Edits to a nanobody against a Eubacteriales tail protein

The starting design is a 124-residue nanobody, modelled against a tail protein from Eubacteriales with its three CDR loops and part of its framework lying across the target's strands and loops. All structures and binding effects described here are computed, and none has been measured.

Target sequence, possibly a single domain: MDTNYRGYLMKVSDYVVSGKFFQEYKSTPNRQSDLNPWTDSTGLTHRNVLPHTRSTITFTTPPLYLEDKIELQRHFPKRTLVVIEYWNDETNDYASGNFYIPDVEFSVLMSYENTVLYRPITFELIEY

Starting nanobody: DVQLVESGGGLVQPGGSLRLSCAYSGSLSNPYIMDWYRQAPGKERELVAGITTLRLFGADSTNYADSVKGRFTISRDSAKNTVYLQMNSLKPEDTAVYYCNALDKVGDDYEVYWGQGTQVTVSS

Predicted structure:
Amino acid sequence: MDTNYRGYLMKVSDYVVSGKFFQEYKSTPNRQSDLNPWTDSTGLTHRNVLPHTRSTITFTTPPLYLEDKIELQRHFPKRTLVVIEYWNDETNDYASGNFYIPDVEFSVLMSYENTVLYRPITFELIEY
Amino acid sequence: DVQLVESGGGLVQPGGSLRLSCAYSGSLSNPYIMDWYRQAPGKERELVAGITTLRLFGADSTNYADSVKGRFTISRDSAKNTVYLQMNSLKPEDTAVYYCNALDKVGDDYEVYWGQGTQVTVSS
């Protein structure tokens, strides 16, 4: 079966994010907003859809050891915009956009002398 | 009613090999992470090797302490509910009690289960 899929869900700049980092991966591609929607006296909704689209990607890692957490973390600098190429499920092709990296919570599950094991880490990425 | 039983420890000369086994039972039928850690007298516990099931892609991933990379290999036989640690080129510094643990997902969090340990002694 031939598709446009190239074997990865997302690439941040030149870094293909390994499948080892995904316990869960969700996207809402090409979201649009309504400007001043209203419902008339017949019950019909008038949405005034704005043309700008923006995608949202949310993923959760498995529990990660410190080495893997650092590898992932260096590609998601907080409070910056990064270029992400991702599989767009509405177009069935890759799309690229500028995504904002939010503050991320880190929760320690286990502490060892030589490493740390983190609970799953959640990234919610919102395209501008 | 989760039980982890380590075996395969013993006395070995430097440069020798041992294979540790960790058999798991009870309600723990497919743990998300199985790892080996070790603790020598007077030292903190040290992760040795871990094996993680990557459920989204259906494959296992392995992780090793720098001190054992290239010498130790972790593997899993899910049909036998057993995780193995193959230890080659053993050094006196590897002398410790070796423990396995298992992480299983319970609700929205992970529970950690510990084994009893098996002694590994590397000495001439």

Numbering is sequential along each chain and follows no antibody scheme. The binder's framework and CDR1 gather around target Y65 and Y112, with binder R45 pairing backbone to backbone with target E113. CDR2 rests on target G19, K20 and F22, while CDR3 covers target P63, L109, M110 and L117 and reaches R119. Each design is made from, and compared with, the best one so far, called the template. Edits always refer to the binder.

Design 1, L103N/Y110N, is predicted to be severely damaging. In the template's CDR3, L103 packs against target L109 and L117, and Y110 lies on target P63 and P120 while hydrogen bonding to Q23. The variant cannot be placed reliably. Small polar amides are probably poor cover for these nonpolar surfaces.

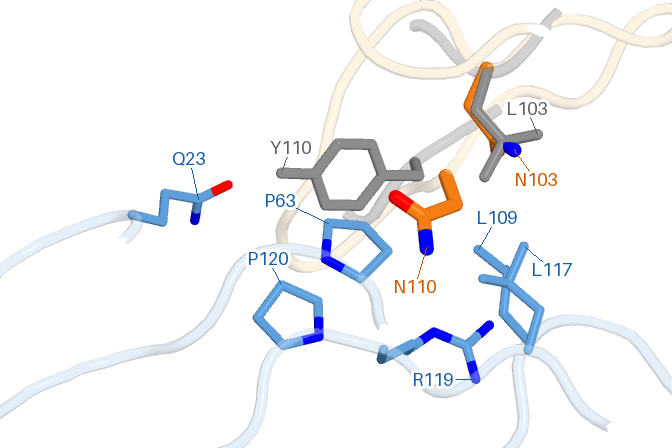
L103N/Y110N laid onto the template's pose near target P63, L109, L117 and P120, with old side chains gray, new ones orange and target residues blue. Throughout, dashed lines are the polar contacts of just the one model drawn; a bond that most other predictions lack is treated as absent in the text.

With I33T/L103D, design 2, computed binding goes down sharply. I33 in CDR1 touches target P63 and L117, sharing the latter with binder L103. No dependable binding mode emerges, plausibly because a hydroxyl and a carboxylate are costly to bury on the same hydrophobic patch.

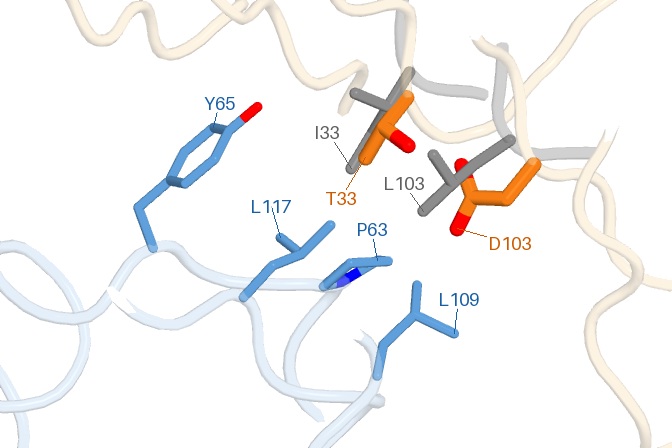
I33T/L103D beside target P63, Y65, L109 and L117.

Design 3 carries Y32K/L56F and is far inferior by the score. Y32 in CDR1 leans on target Q23, and L56 in CDR2 on target F22. Lysine gives up a flat ring, and phenylalanine adds rigid bulk, but with the variant's position uncertain, the contacts cannot say which matters.

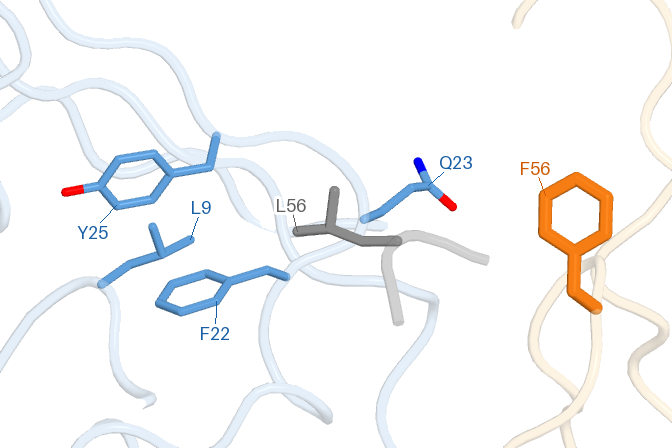
L56F laid onto the template's pose near target L9, F22, Q23 and Y25.

In design 4, N101V/D109G is expected to hurt. Both edits remove polar partners from CDR3: N101 hydrogen bonds to target Y112, and D109 forms a salt bridge with target R119. Neither replacement side chain can do the same, which may be why the model finds no convincing pose.

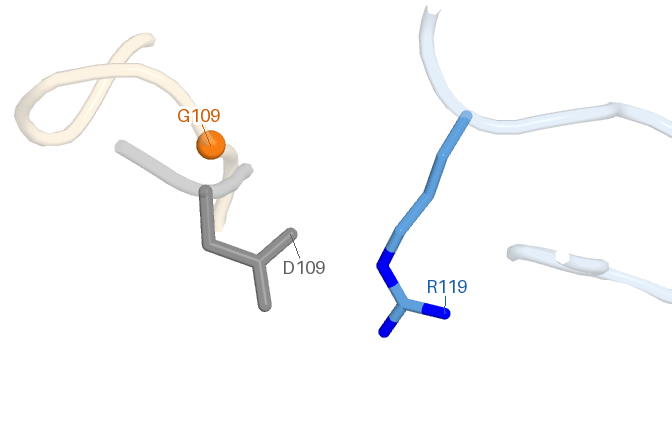
D109G laid onto the template's pose near target R119.

Predicted affinity decreases steeply in design 5, D109P/Y110I. Proline has no charge to offer target R119 and constrains the loop, while isoleucine lacks the ring and hydroxyl that the tyrosine presents to target P63, P120 and Q23. The complex is too uncertain to reveal new contacts.

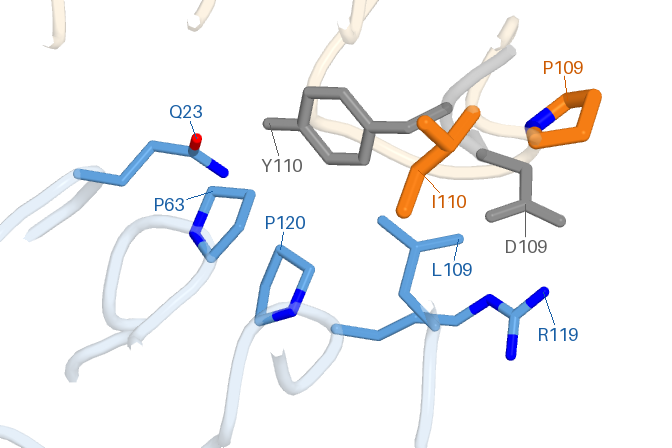
D109P/Y110I laid onto the template's pose near target Q23, P63, R119 and P120.

Design 6, D109F/Y110F, is predicted to be highly damaging. An aromatic ring remains available for the target's prolines, but the acid facing target R119 and the hydroxyl facing Q23 are both gone. The binder no longer docks convincingly, suggesting that hydrophobic bulk is no substitute for this polar pair.

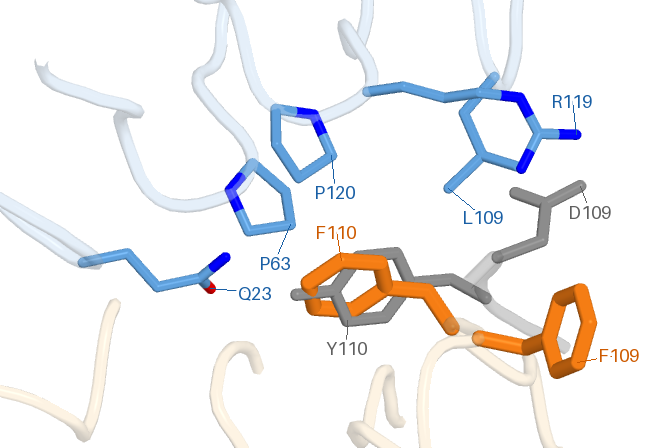
D109F/Y110F beside target Q23, P63, R119 and P120.

For design 7, L54V/L103R, computed binding goes down. L54 in CDR2 packs against target K20, and the shorter valine may not reach as far. Arginine brings a charge to the position facing target L109 and L117. Either could contribute, and no trustworthy pose is available to tell them apart.

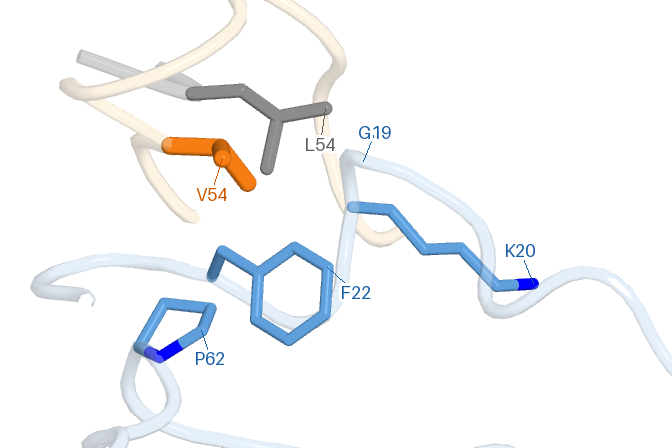
L54V beside target G19, K20, F22 and P62.

Y32T/F57H makes design 8 inferior by the score. Threonine offers less surface to target Q23 than the tyrosine does, and histidine puts a more polar ring where binder F57 covers target G19 and F22. Poorer packing is a reasonable guess, although the variant's placement is unresolved.

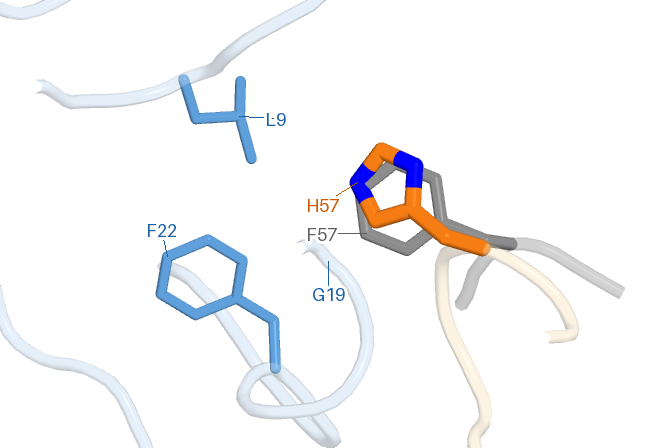
F57H beside target L9, G19 and F22.

Design 9 combines L54K/Y110F, and predicted affinity decreases. The new lysine replaces a leucine resting on target K20, so it risks repulsion between like charges. Phenylalanine cannot hydrogen bond to target Q23. The model settles on no clear arrangement, and the paired edits leave the hydroxyl's own value unknown.

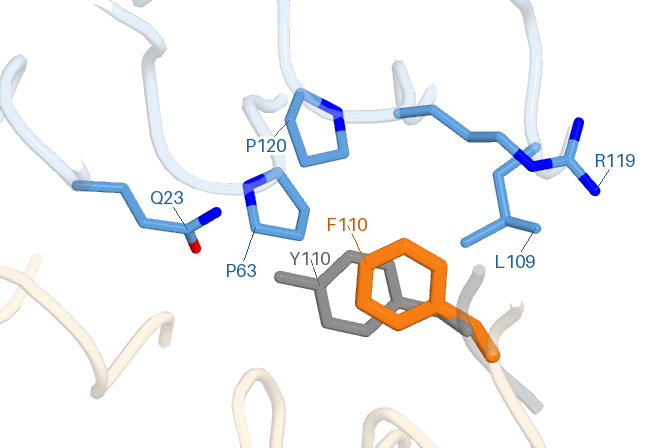
Y110F beside target Q23, P63, L109 and P120.

F57P/L103E, design 10, is expected to hurt badly. Proline removes the ring lying on target G19 and F22 and may reshape CDR2, while glutamate brings an acid to target L109 and L117. No credible pose results. Polar replacements of either charge or none at binder 103 now accompany losses, suggesting a need for a hydrophobic side chain.

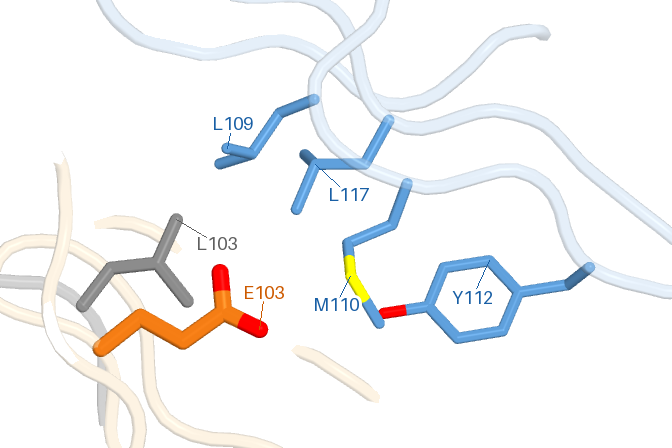
L103E beside target L109, M110, Y112 and L117.

Design 11, L56M/F57L, is predicted to be advantageous. Where binder L56 packs only on target F22, methionine extends along F22, Q23 and E24. The leucine at 57 keeps target G19 and trades F22 for K20. The flexible methionine and smaller leucine appear to share this surface well, though neither can be credited alone. Both edits enter the template.

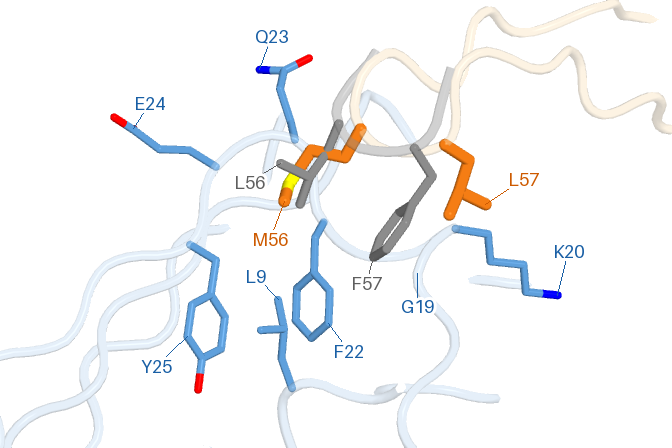
L56M/F57L beside target G19, K20, F22, Q23 and E24.

Computed binding goes down a long way for design 12, D35T/L57P. D35 in CDR1 hydrogen bonds to target Y65 and Y112, and threonine is shorter and uncharged. Proline displaces the leucine on target G19 and K20 and restricts the backbone. Both changes could explain why the binder cannot be positioned with confidence.

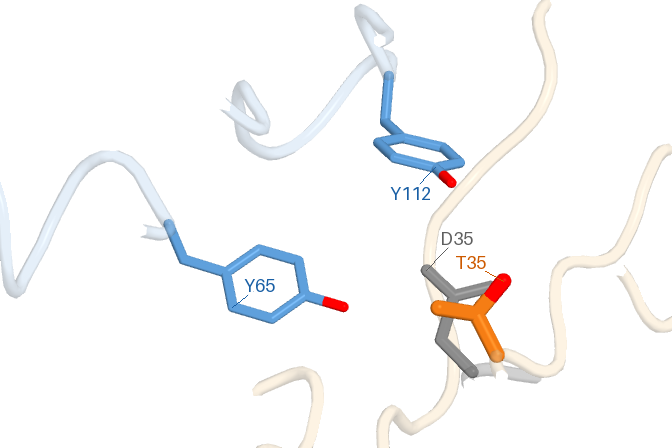
D35T beside target Y65 and Y112.

Design 13, D35N/L57K, is much inferior by the score, and its pose is unreliable. Asparagine keeps the shape of aspartate but is a weaker acceptor for the hydroxyls of target Y65 and Y112. Lysine at 57 would bring a positive charge toward target K20, so the loss need not come from the missing acid alone.

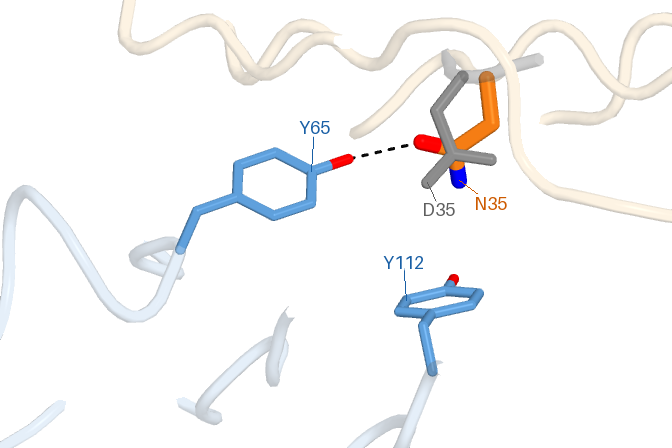
D35N beside target Y65 and Y112.

In design 14, L57F/D109T, predicted affinity decreases greatly. The starting phenylalanine returns to the position over target G19 and K20, and threonine removes the charge paired with target R119. No well-defined complex is found. Since the starting design accommodates F57, the lost salt bridge is the likelier cause, although F57 may also fit poorly beside binder M56.

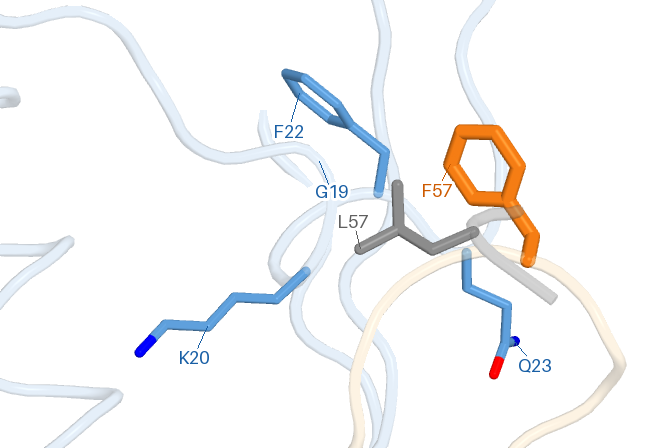
L57F beside target G19, K20, F22 and Q23.

T52Q/V106D in design 15 is expected to help. T52 in CDR2 only grazes target P63 and Y65, whereas the longer glutamine hydrogen bonds to the P63 backbone. Position 106 in CDR3 has no lasting target contact before or after. Elsewhere, binder L54 gains target P62, binder I33 loses target L117, and binder Y110 loses its bond to target Q23. The new backbone bond plausibly outweighs these losses, though V106D could act indirectly. This design becomes the template.

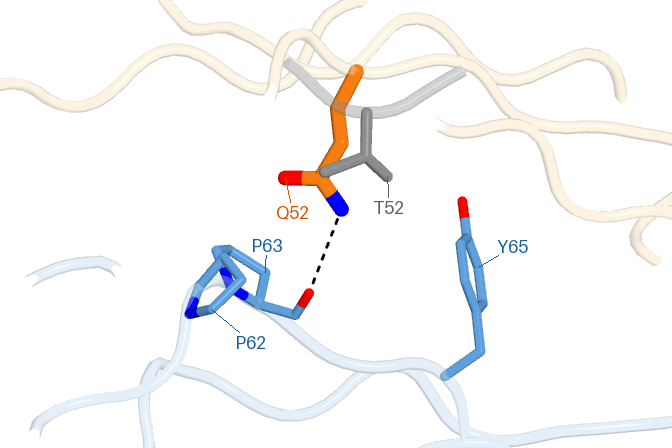
T52Q beside target P62, P63 and Y65.

Design 16, M56N/D109E, is predicted to be damaging. Asparagine replaces the methionine's packing along target F22, Q23 and E24 with hydrogen bonds to the backbone of F22 and Q23. Glutamate keeps the negative charge but loses the salt bridge to target R119 and finds no steady partner. Side-chain length therefore seems to matter at 109, and the new bonds at 56 do not make up for what the pair gives away.

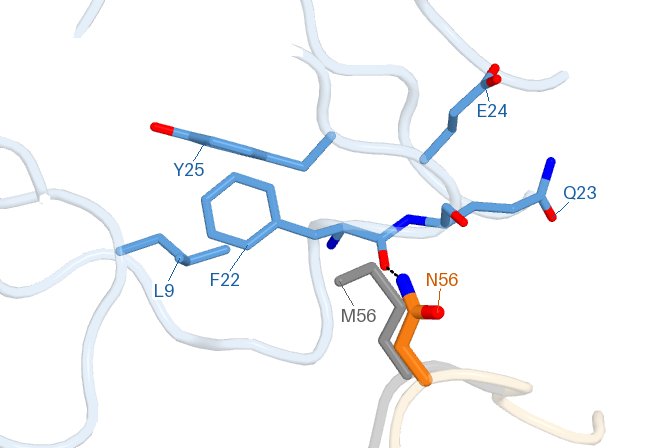
M56N beside target F22, Q23, E24 and Y25.

With I33W/R55W, design 17, computed binding goes down. The tryptophan at 33 keeps target P63 and adds Y65 and L117, while the one at 55 in CDR2 loses the arginine's light touch on target Q23. Binder L103 gains target P63, and binder Y110 regains its bond to target Q23. However, binder L54, M56 and Y110 lose their packing on target P62, E24 and L109, respectively. The added bulk may shift neighbouring loops, costing more than it brings.

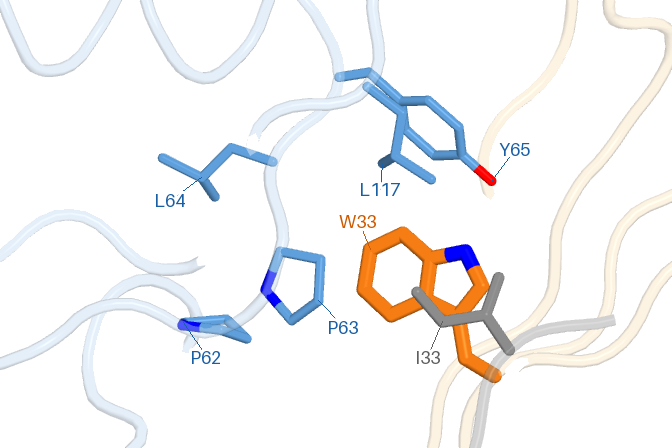
I33W beside target P62, P63, Y65 and L117.

Design 18, P31Y/K105Q, is superior by the score. Position 31 in CDR1 makes no steady target contact as either residue. At 105 in CDR3, glutamine just brushes target Q23, where the lysine holds no contact, and binder R55 now packs against Q23. These small changes do not clearly explain the gain, which may reflect altered loop shape. Both edits are kept.

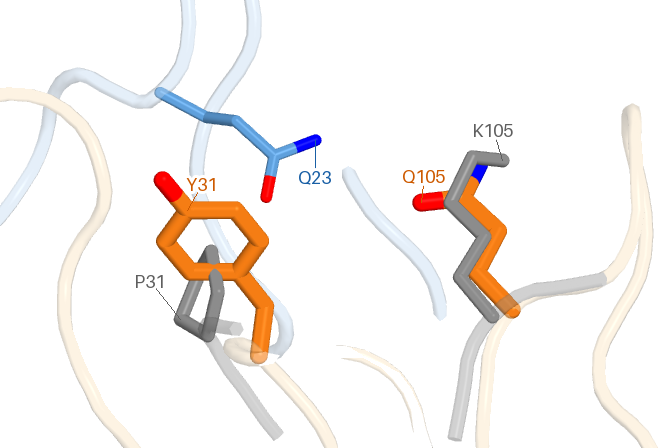
P31Y/K105Q shown with target Q23.

Design 18 is the best overall. It carries P31Y/T52Q/L56M/F57L/K105Q/V106D, its interface is modelled with confidence, and it is far superior to the starting design in predicted binding.

Final nanobody: DVQLVESGGGLVQPGGSLRLSCAYSGSLSNYYIMDWYRQAPGKERELVAGIQTLRMLGADSTNYADSVKGRFTISRDSAKNTVYLQMNSLKPEDTAVYYCNALDQDGDDYEVYWGQGTQVTVSS

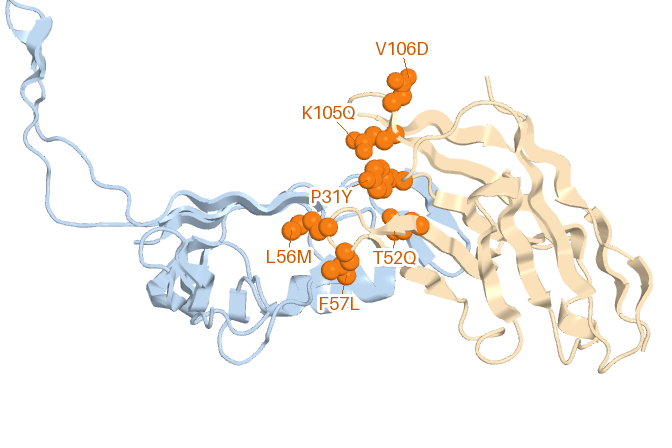
The whole final complex, with the target pale blue, the binder pale orange and side chains that differ from the start as orange spheres.

Because every design changes two positions, preferences for single residues remain inferences. The predictions favor keeping binder D35 between target Y65 and Y112, and aspartate specifically at binder 109 for target R119. They also favor hydrophobic cover: binder I33 on target P63, L103 on target L109, and the ring of Y110 on target P63, L109 and P120. The framework supports this through binder Y37 and L47 around target Y112, the R45 backbone bond to target E113, and W114 on target M110, although none of these is varied.

In CDR2, the predictions favor a glutamine at 52 that reaches the target P63 backbone, leucines at 54 and 57 against target K20, and a flexible, nonpolar methionine at 56 lying along target F22 to Y25. They weigh against polar or charged residues at binder 103, lysine at 54 or 57, proline at 57, paired tryptophans at 33 and 55, and giving up either aspartate, even for a close chemical relative.